Biochemist: The target is the PUA domain of ribosomal RNA large subunit methyltransferase I from Tolumonas auensis: STTVYLQKDREKSLLRRHPWIFSKAIDKVKGKPEAGEPVDIVDQRGKWLARGAWSPDSQIRLRVWTFKQDEQIDTEFFVR

The starting nanobody is: QVQLQESGGGLVQAGGSLRLSCAASGNDLYDYFMGWYRQAPGKERELVASIFDGGDIFYADSVKGRFTISRDNAKNTVYLQMNSLKPEDTAVYYCAAEEGDYDYDDDDDYFDTDYWGQGTQVTVSS

This is the structural model for those sequences.
């Protein structure tokens, strides 16, 4: 599965539960996600923050659909 | 610096409508997204709606179909049209301008670049 690492100190809006993550807030992407593919979003230290949909053609590169890690597990079960 | 000024709040009966405005003044809000948060007494502030570049819009599930966010870039103003209001919509509504697709170096001095209005009270009576 794909993991997206945020730039240092770019998690501020996400911690407010705002679901948008912009392209320049991303440090690196481990994996090659396709449009709409669920990805895990972590801080620079690898701490899990959220799971969202990858939008490669949008400045809003990620739209979060869960802030609960337990839902991530359920989603991966369905997305095999 | 940027100042955000909300207006349009007030008292309205359930089922009624209000239109909130948020006028931005001061510096250019280049590449910011704007939106509305609300806070009811004893509750945490929650996101209501956001708009970026006039095309990207988000609504909280609790307001979908009832609220409409829009932006007039010529007037540097964001609006929240609130229809079919319910008592649970009662809150102070805050306009916010938050950093969007901003590319900056490692200068920490501008981490306080998010802007917030003072809030406008919306009260919906049953």

How does it sit?

Structural biologist: Numbering each chain sequentially, binder Phe33, Phe52 and Phe58 gather around target Trp20, while binder Ser50 hydrogen-bonds to target His18. Binder Asp56 forms a salt bridge with target Arg63, and an acidic CDR3 faces target Lys12, Arg16 and Lys24. All structures and binding effects here are computed, with none tested experimentally.

Biochemist: What does Asp101→Glu/Asp103→Leu do in CDR3?

Structural biologist: It is predicted to be harmless, without improving anything. Glu101 gains a salt bridge with target Lys24 but loses aspartate's hydrogen bonds to target Ser23, Lys24 and Gln59. Leu103 leaves that lysine, and binder Glu99 picks up target Arg10 and Ser13. These changes may cancel. The starting design remains the template.

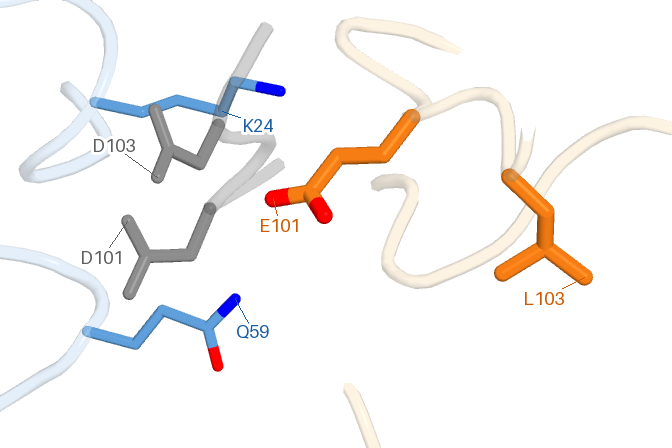
Asp101→Glu/Asp103→Leu near target Lys24 and Gln59, with old side chains gray, new ones orange and target residues blue. These views use one predicted model apiece and draw its polar contacts as dashes; only those that persist from model to model count as bonds in the text.

Biochemist: And Asp101→Asn/Phe111→Gly, also in CDR3?

Structural biologist: That is a predicted gain and becomes the template. Asparagine, similar in shape but uncharged, keeps the hydrogen bonds to target Ser23, Lys24 and Gln59. Phe111 had no stable contact, and glycine only grazes target Lys12. The contacts don't explain the gain or assign it to either edit.

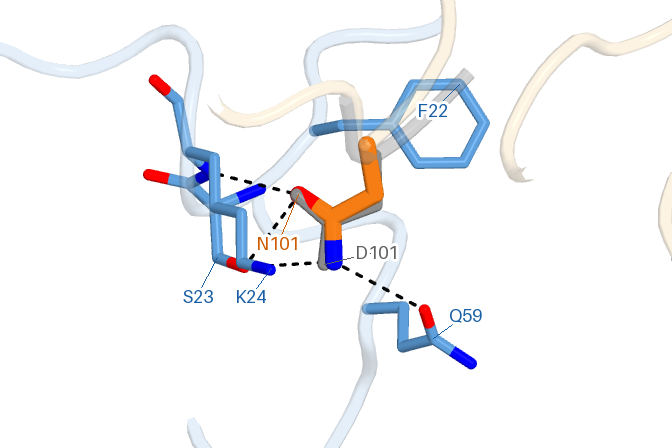
Asp101→Asn beside target Phe22, Ser23, Lys24 and Gln59.

Biochemist: What about Asp53→Arg/Asp56→Trp in CDR2?

Structural biologist: The calculation strongly disfavors it and finds no reliable pose. Asp53 only brushed target Gln59, but Asp56 paired with target Arg63. Losing that pairing while adding positive charge near a basic surface may be responsible.

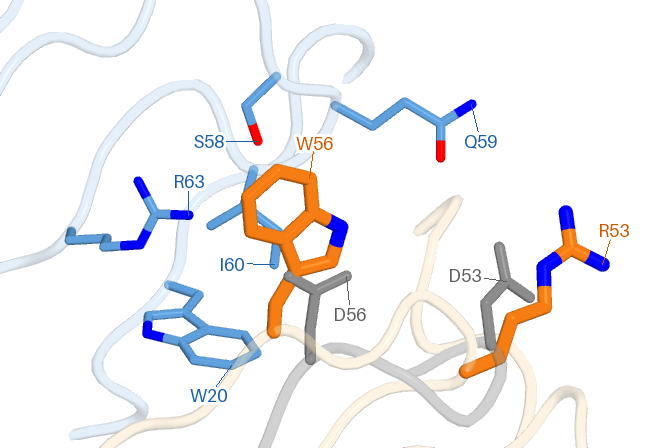
Asp53→Arg/Asp56→Trp near target Trp20, Gln59, Ile60 and Arg63.

Biochemist: Back in CDR3, Glu99→Asp/Asn101→Met?

Structural biologist: A large predicted loss. Position 99 makes no lasting contact either way. Methionine rests against target Phe22 and Gln59 but loses asparagine's hydrogen bonds, here with no salt bridge to compensate, which is the likelier cost.

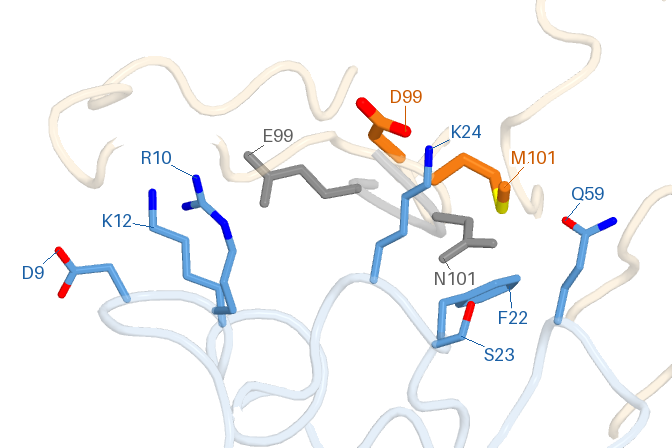
Glu99→Asp/Asn101→Met with target Arg10, Phe22, Ser23, Lys24 and Gln59.

Biochemist: How does Asp103→Glu/Tyr104→Arg fare?

Structural biologist: It is computed to be favorable and becomes the template. Asp103 merely lay against target Lys24, whereas the longer glutamate reaches a salt bridge. Arg104 retains tyrosine's contact with target Arg10 and hydrogen-bonds to the backbone of target Asp9, despite like charges nearby on target Arg10 and Lys12. Either edit could contribute.

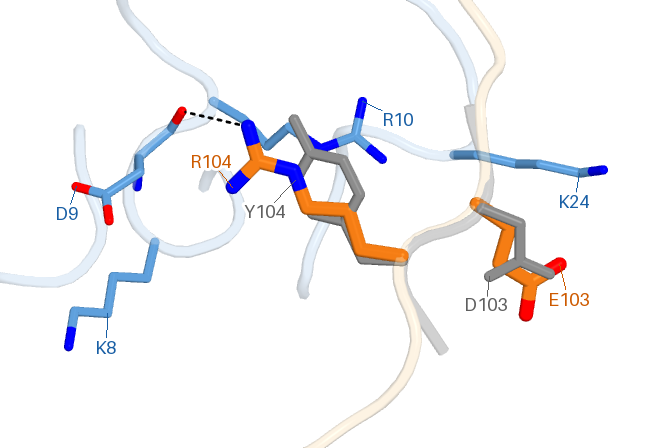
Asp103→Glu/Tyr104→Arg near target Asp9, Arg10 and Lys24.

Biochemist: And Glu98→Ser/Asn101→Leu in the same loop?

Structural biologist: It is predicted to be very harmful, with no dependable placement. Glu98 hydrogen-bonded to target Ser13 and paired with target Arg16. Serine lacks the charge, and leucine lacks Asn101's polar group, so both are plausible causes.

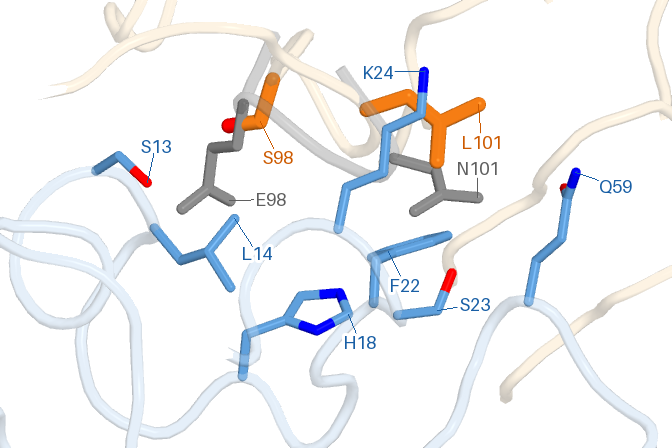
Glu98→Ser/Asn101→Leu near target Ser13, Ser23, Lys24 and Gln59.

Biochemist: What of Phe33→Ile/Asn101→Gln, spanning CDR1 and CDR3?

Structural biologist: Strongly disfavored by the calculation, and the pose is uncertain. Phe33 lay against target His18, Trp20 and Phe22. Isoleucine may cover those rings less well, while glutamine's extra carbon may misplace the amide.

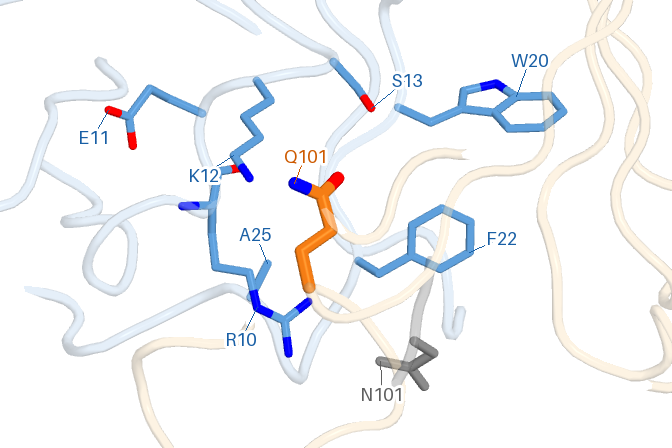
Asn101→Gln, overlaid on the template's pose, near target Trp20 and Phe22.

Biochemist: Then Tyr102→Lys/Arg104→Ser in CDR3?

Structural biologist: Predicted to be harmless, with no gain, so the template stays. Position 102 bonds to target Arg10 through its own backbone, which lysine preserves. Ser104 loses the bond to target Asp9 but also removes a like charge. Arg104 therefore seems dispensable.

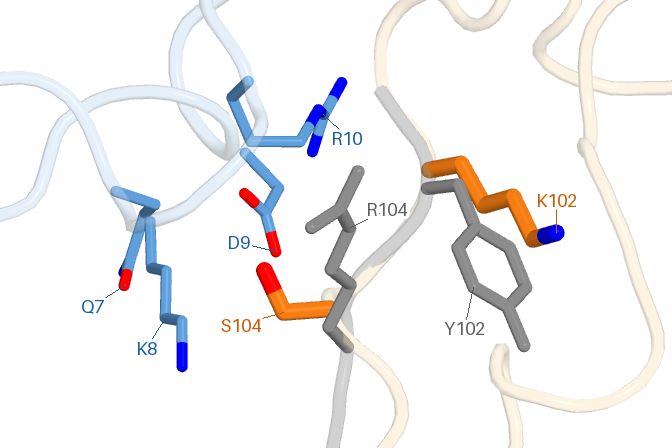
Tyr102→Lys/Arg104→Ser near target Gln7, Asp9 and Arg10.

Biochemist: What happens with Phe33→Ile/Phe52→His, in CDR1 and CDR2?

Structural biologist: The pair is computed to be very unfavorable. Ile33 touches the same target rings, and His52 keeps target Trp20 and Phe22 but loses target Gln59. Binder Glu98 also loses its bond to target Ser13. Smaller side chains may fit less snugly, even against the same neighbors.

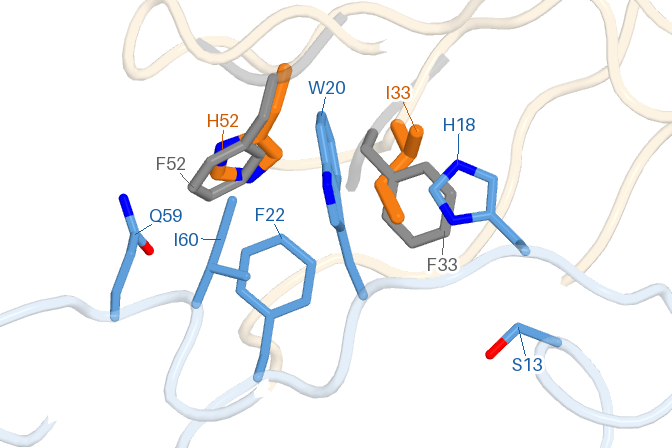
Phe33→Ile/Phe52→His near target His18, Trp20, Phe22 and Gln59.

Biochemist: And Ile51→Thr/Asp56→Val in CDR2?

Structural biologist: A large predicted loss, without a credible pose. Ile51 hardly met target Trp20, though it may support the loop. Valine, like tryptophan earlier, cannot pair with target Arg63, which suggests the acid at 56 matters.

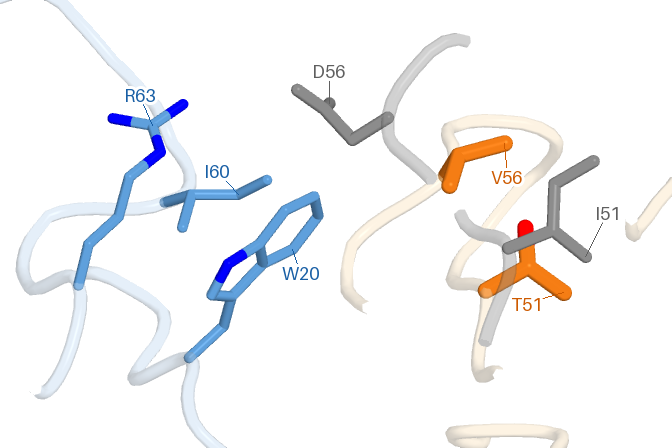
Ile51→Thr/Asp56→Val near target Trp20, Ile60 and Arg63.

Biochemist: How about Phe52→Leu/Glu103→Lys?

Structural biologist: It is predicted to be severely harmful, and no placement is convincing. Leucine removes the ring that met target Trp20 and Phe22, while Lys103 would put a positive charge beside target Lys24.

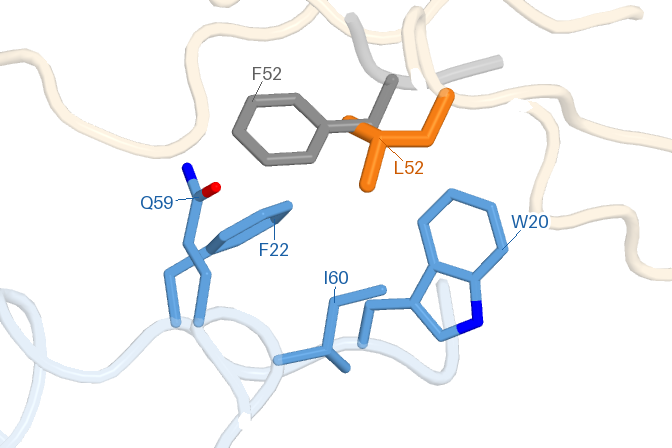
Phe52→Leu beside target Trp20, Phe22, Gln59 and Ile60.

Biochemist: At the same positions, Phe52→Gly/Glu103→Gln?

Structural biologist: The calculation heavily disfavors it, leaving the pose unresolved. Glutamine cannot make the salt bridge to target Lys24, but the first variant tolerated an uncharged residue there. Removing the whole Phe52 side chain seems the greater cost.

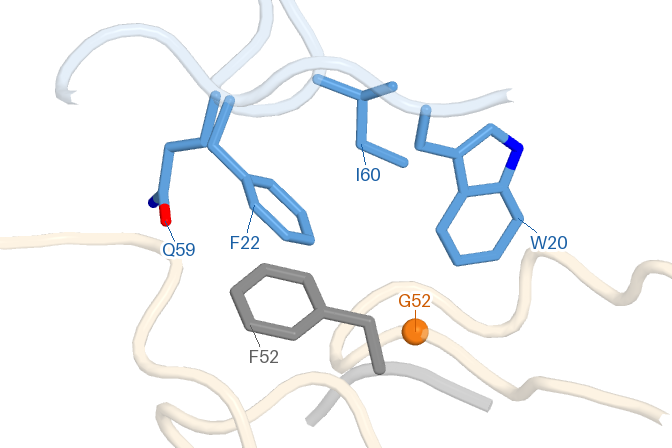
Phe52→Gly beside target Trp20, Phe22, Gln59 and Ile60.

Biochemist: And Phe52→Leu/Asp114→Tyr?

Structural biologist: Computed to be highly unfavorable, with no trustworthy pose. Besides losing the ring at 52, the binder gives up the CDR3 acid that paired with target Arg16. Their shares can't be separated.

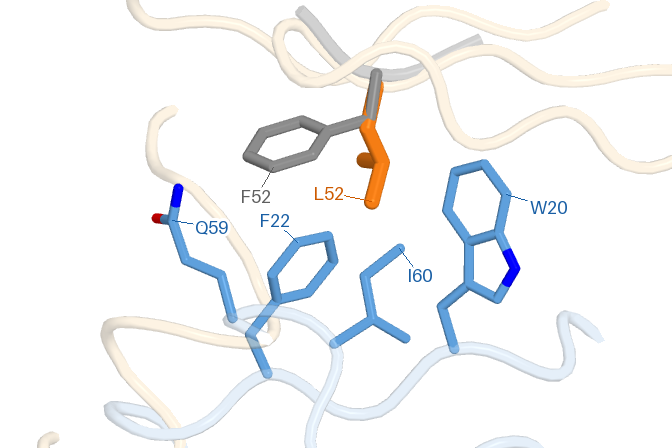
Phe52→Leu, overlaid on the template's pose, near target Trp20 and Phe22.

Biochemist: What does Ser50→Gln/Asn101→Asp do?

Structural biologist: It brings a large predicted loss and no settled pose. Asp101 made its hydrogen bonds in the starting design, so suspicion falls on CDR2. There, small Ser50 sat against target His18 and Trp20, and glutamine may crowd them.

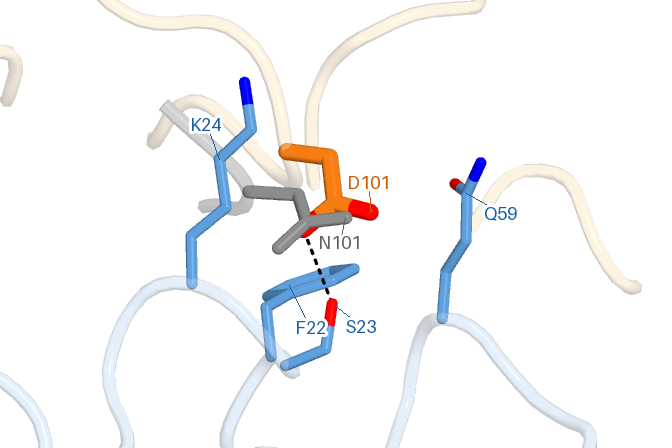
Asn101→Asp beside target Phe22, Ser23, Lys24 and Gln59.

Biochemist: And Phe58→Met/Asn101→Gln, in CDR2 and CDR3?

Structural biologist: That is predicted to be very harmful. Met58 still meets target Pro19 and Trp20, though without a flat ring. Gln101 bonds to target Lys24 and Gln59 differently and loses target Ser23, while binder Arg104 releases target Asp9. Poorer packing and altered hydrogen bonding could both count.

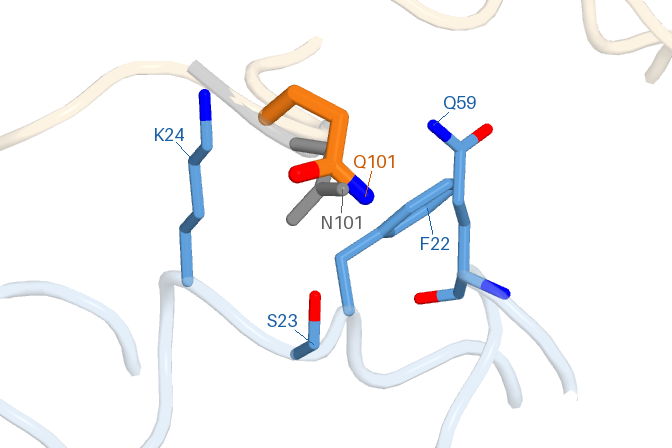
Asn101→Gln beside target Phe22, Ser23, Lys24 and Gln59.

Biochemist: What about Ser50→Arg/Phe52→Tyr in CDR2?

Structural biologist: Strongly disfavored by the calculation, with no clear placement. Arginine brings bulk and charge where serine bonded to target His18, again suggesting crowding. Tyrosine keeps the ring at 52, but its hydroxyl can't be judged separately.

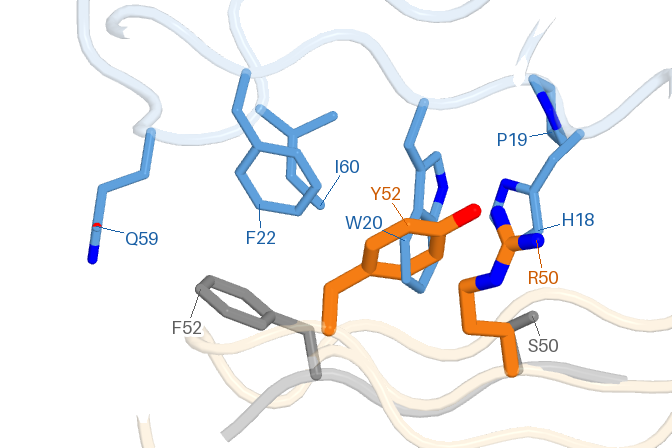
Ser50→Arg/Phe52→Tyr, overlaid on the template's pose, near target His18, Trp20 and Phe22.

Biochemist: And Phe33→Trp/Phe58→Ser?

Structural biologist: A large predicted loss, without a reliable pose. Tryptophan may fit poorly where Phe33 met the target's rings, and serine is probably too small to cover target Pro19 and Trp20.

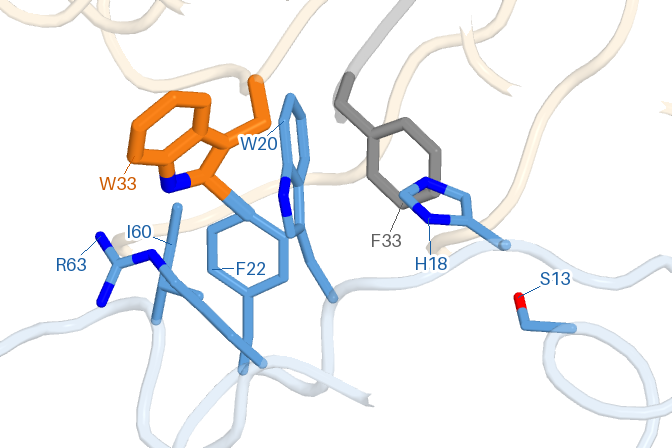
Phe33→Trp near target His18, Trp20 and Phe22.

Biochemist: Which design is best overall?

Structural biologist: The one carrying Asp101→Asn/Asp103→Glu/Tyr104→Arg/Phe111→Gly. It is a large predicted gain over the start, with moderate confidence in the modeled interface. Its sequence is: QVQLQESGGGLVQAGGSLRLSCAASGNDLYDYFMGWYRQAPGKERELVASIFDGGDIFYADSVKGRFTISRDNAKNTVYLQMNSLKPEDTAVYYCAAEEGNYERDDDDDYGDTDYWGQGTQVTVSS

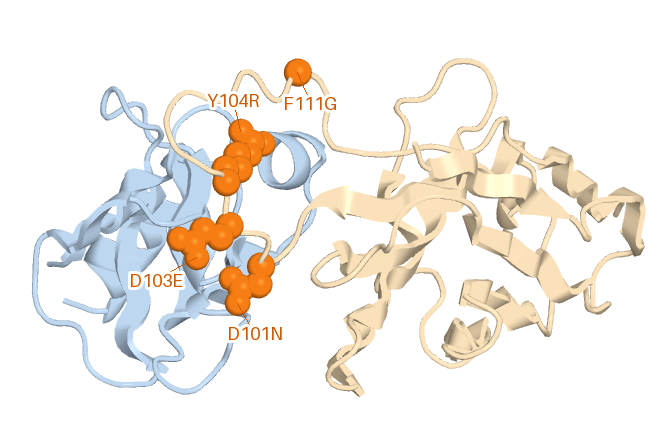
The final complex, with the target pale blue, the binder pale orange and side chains that differ from the start as orange spheres.

Biochemist: So what does this target want from a binder?

Structural biologist: The predictions favor phenylalanines at binder positions 33, 52 and 58 around target Trp20 and its neighbors, with a small serine at 50 against target His18. They favor acids facing the target's positive charges: binder Asp56 toward Arg63, Glu98 and Asp114 toward Arg16, and Glu103 toward Lys24. Binder position 101 does best with asparagine, bonding to target Ser23, Lys24 and Gln59, while 102 and 104 look tolerant.

They argue against replacing those phenylalanines, enlarging Ser50, removing the acids at 56, 98 and 114, placing lysine at 103, or putting glutamine or a hydrophobic residue at 101. Since every variant pairs edits, these preferences for individual positions remain inferences.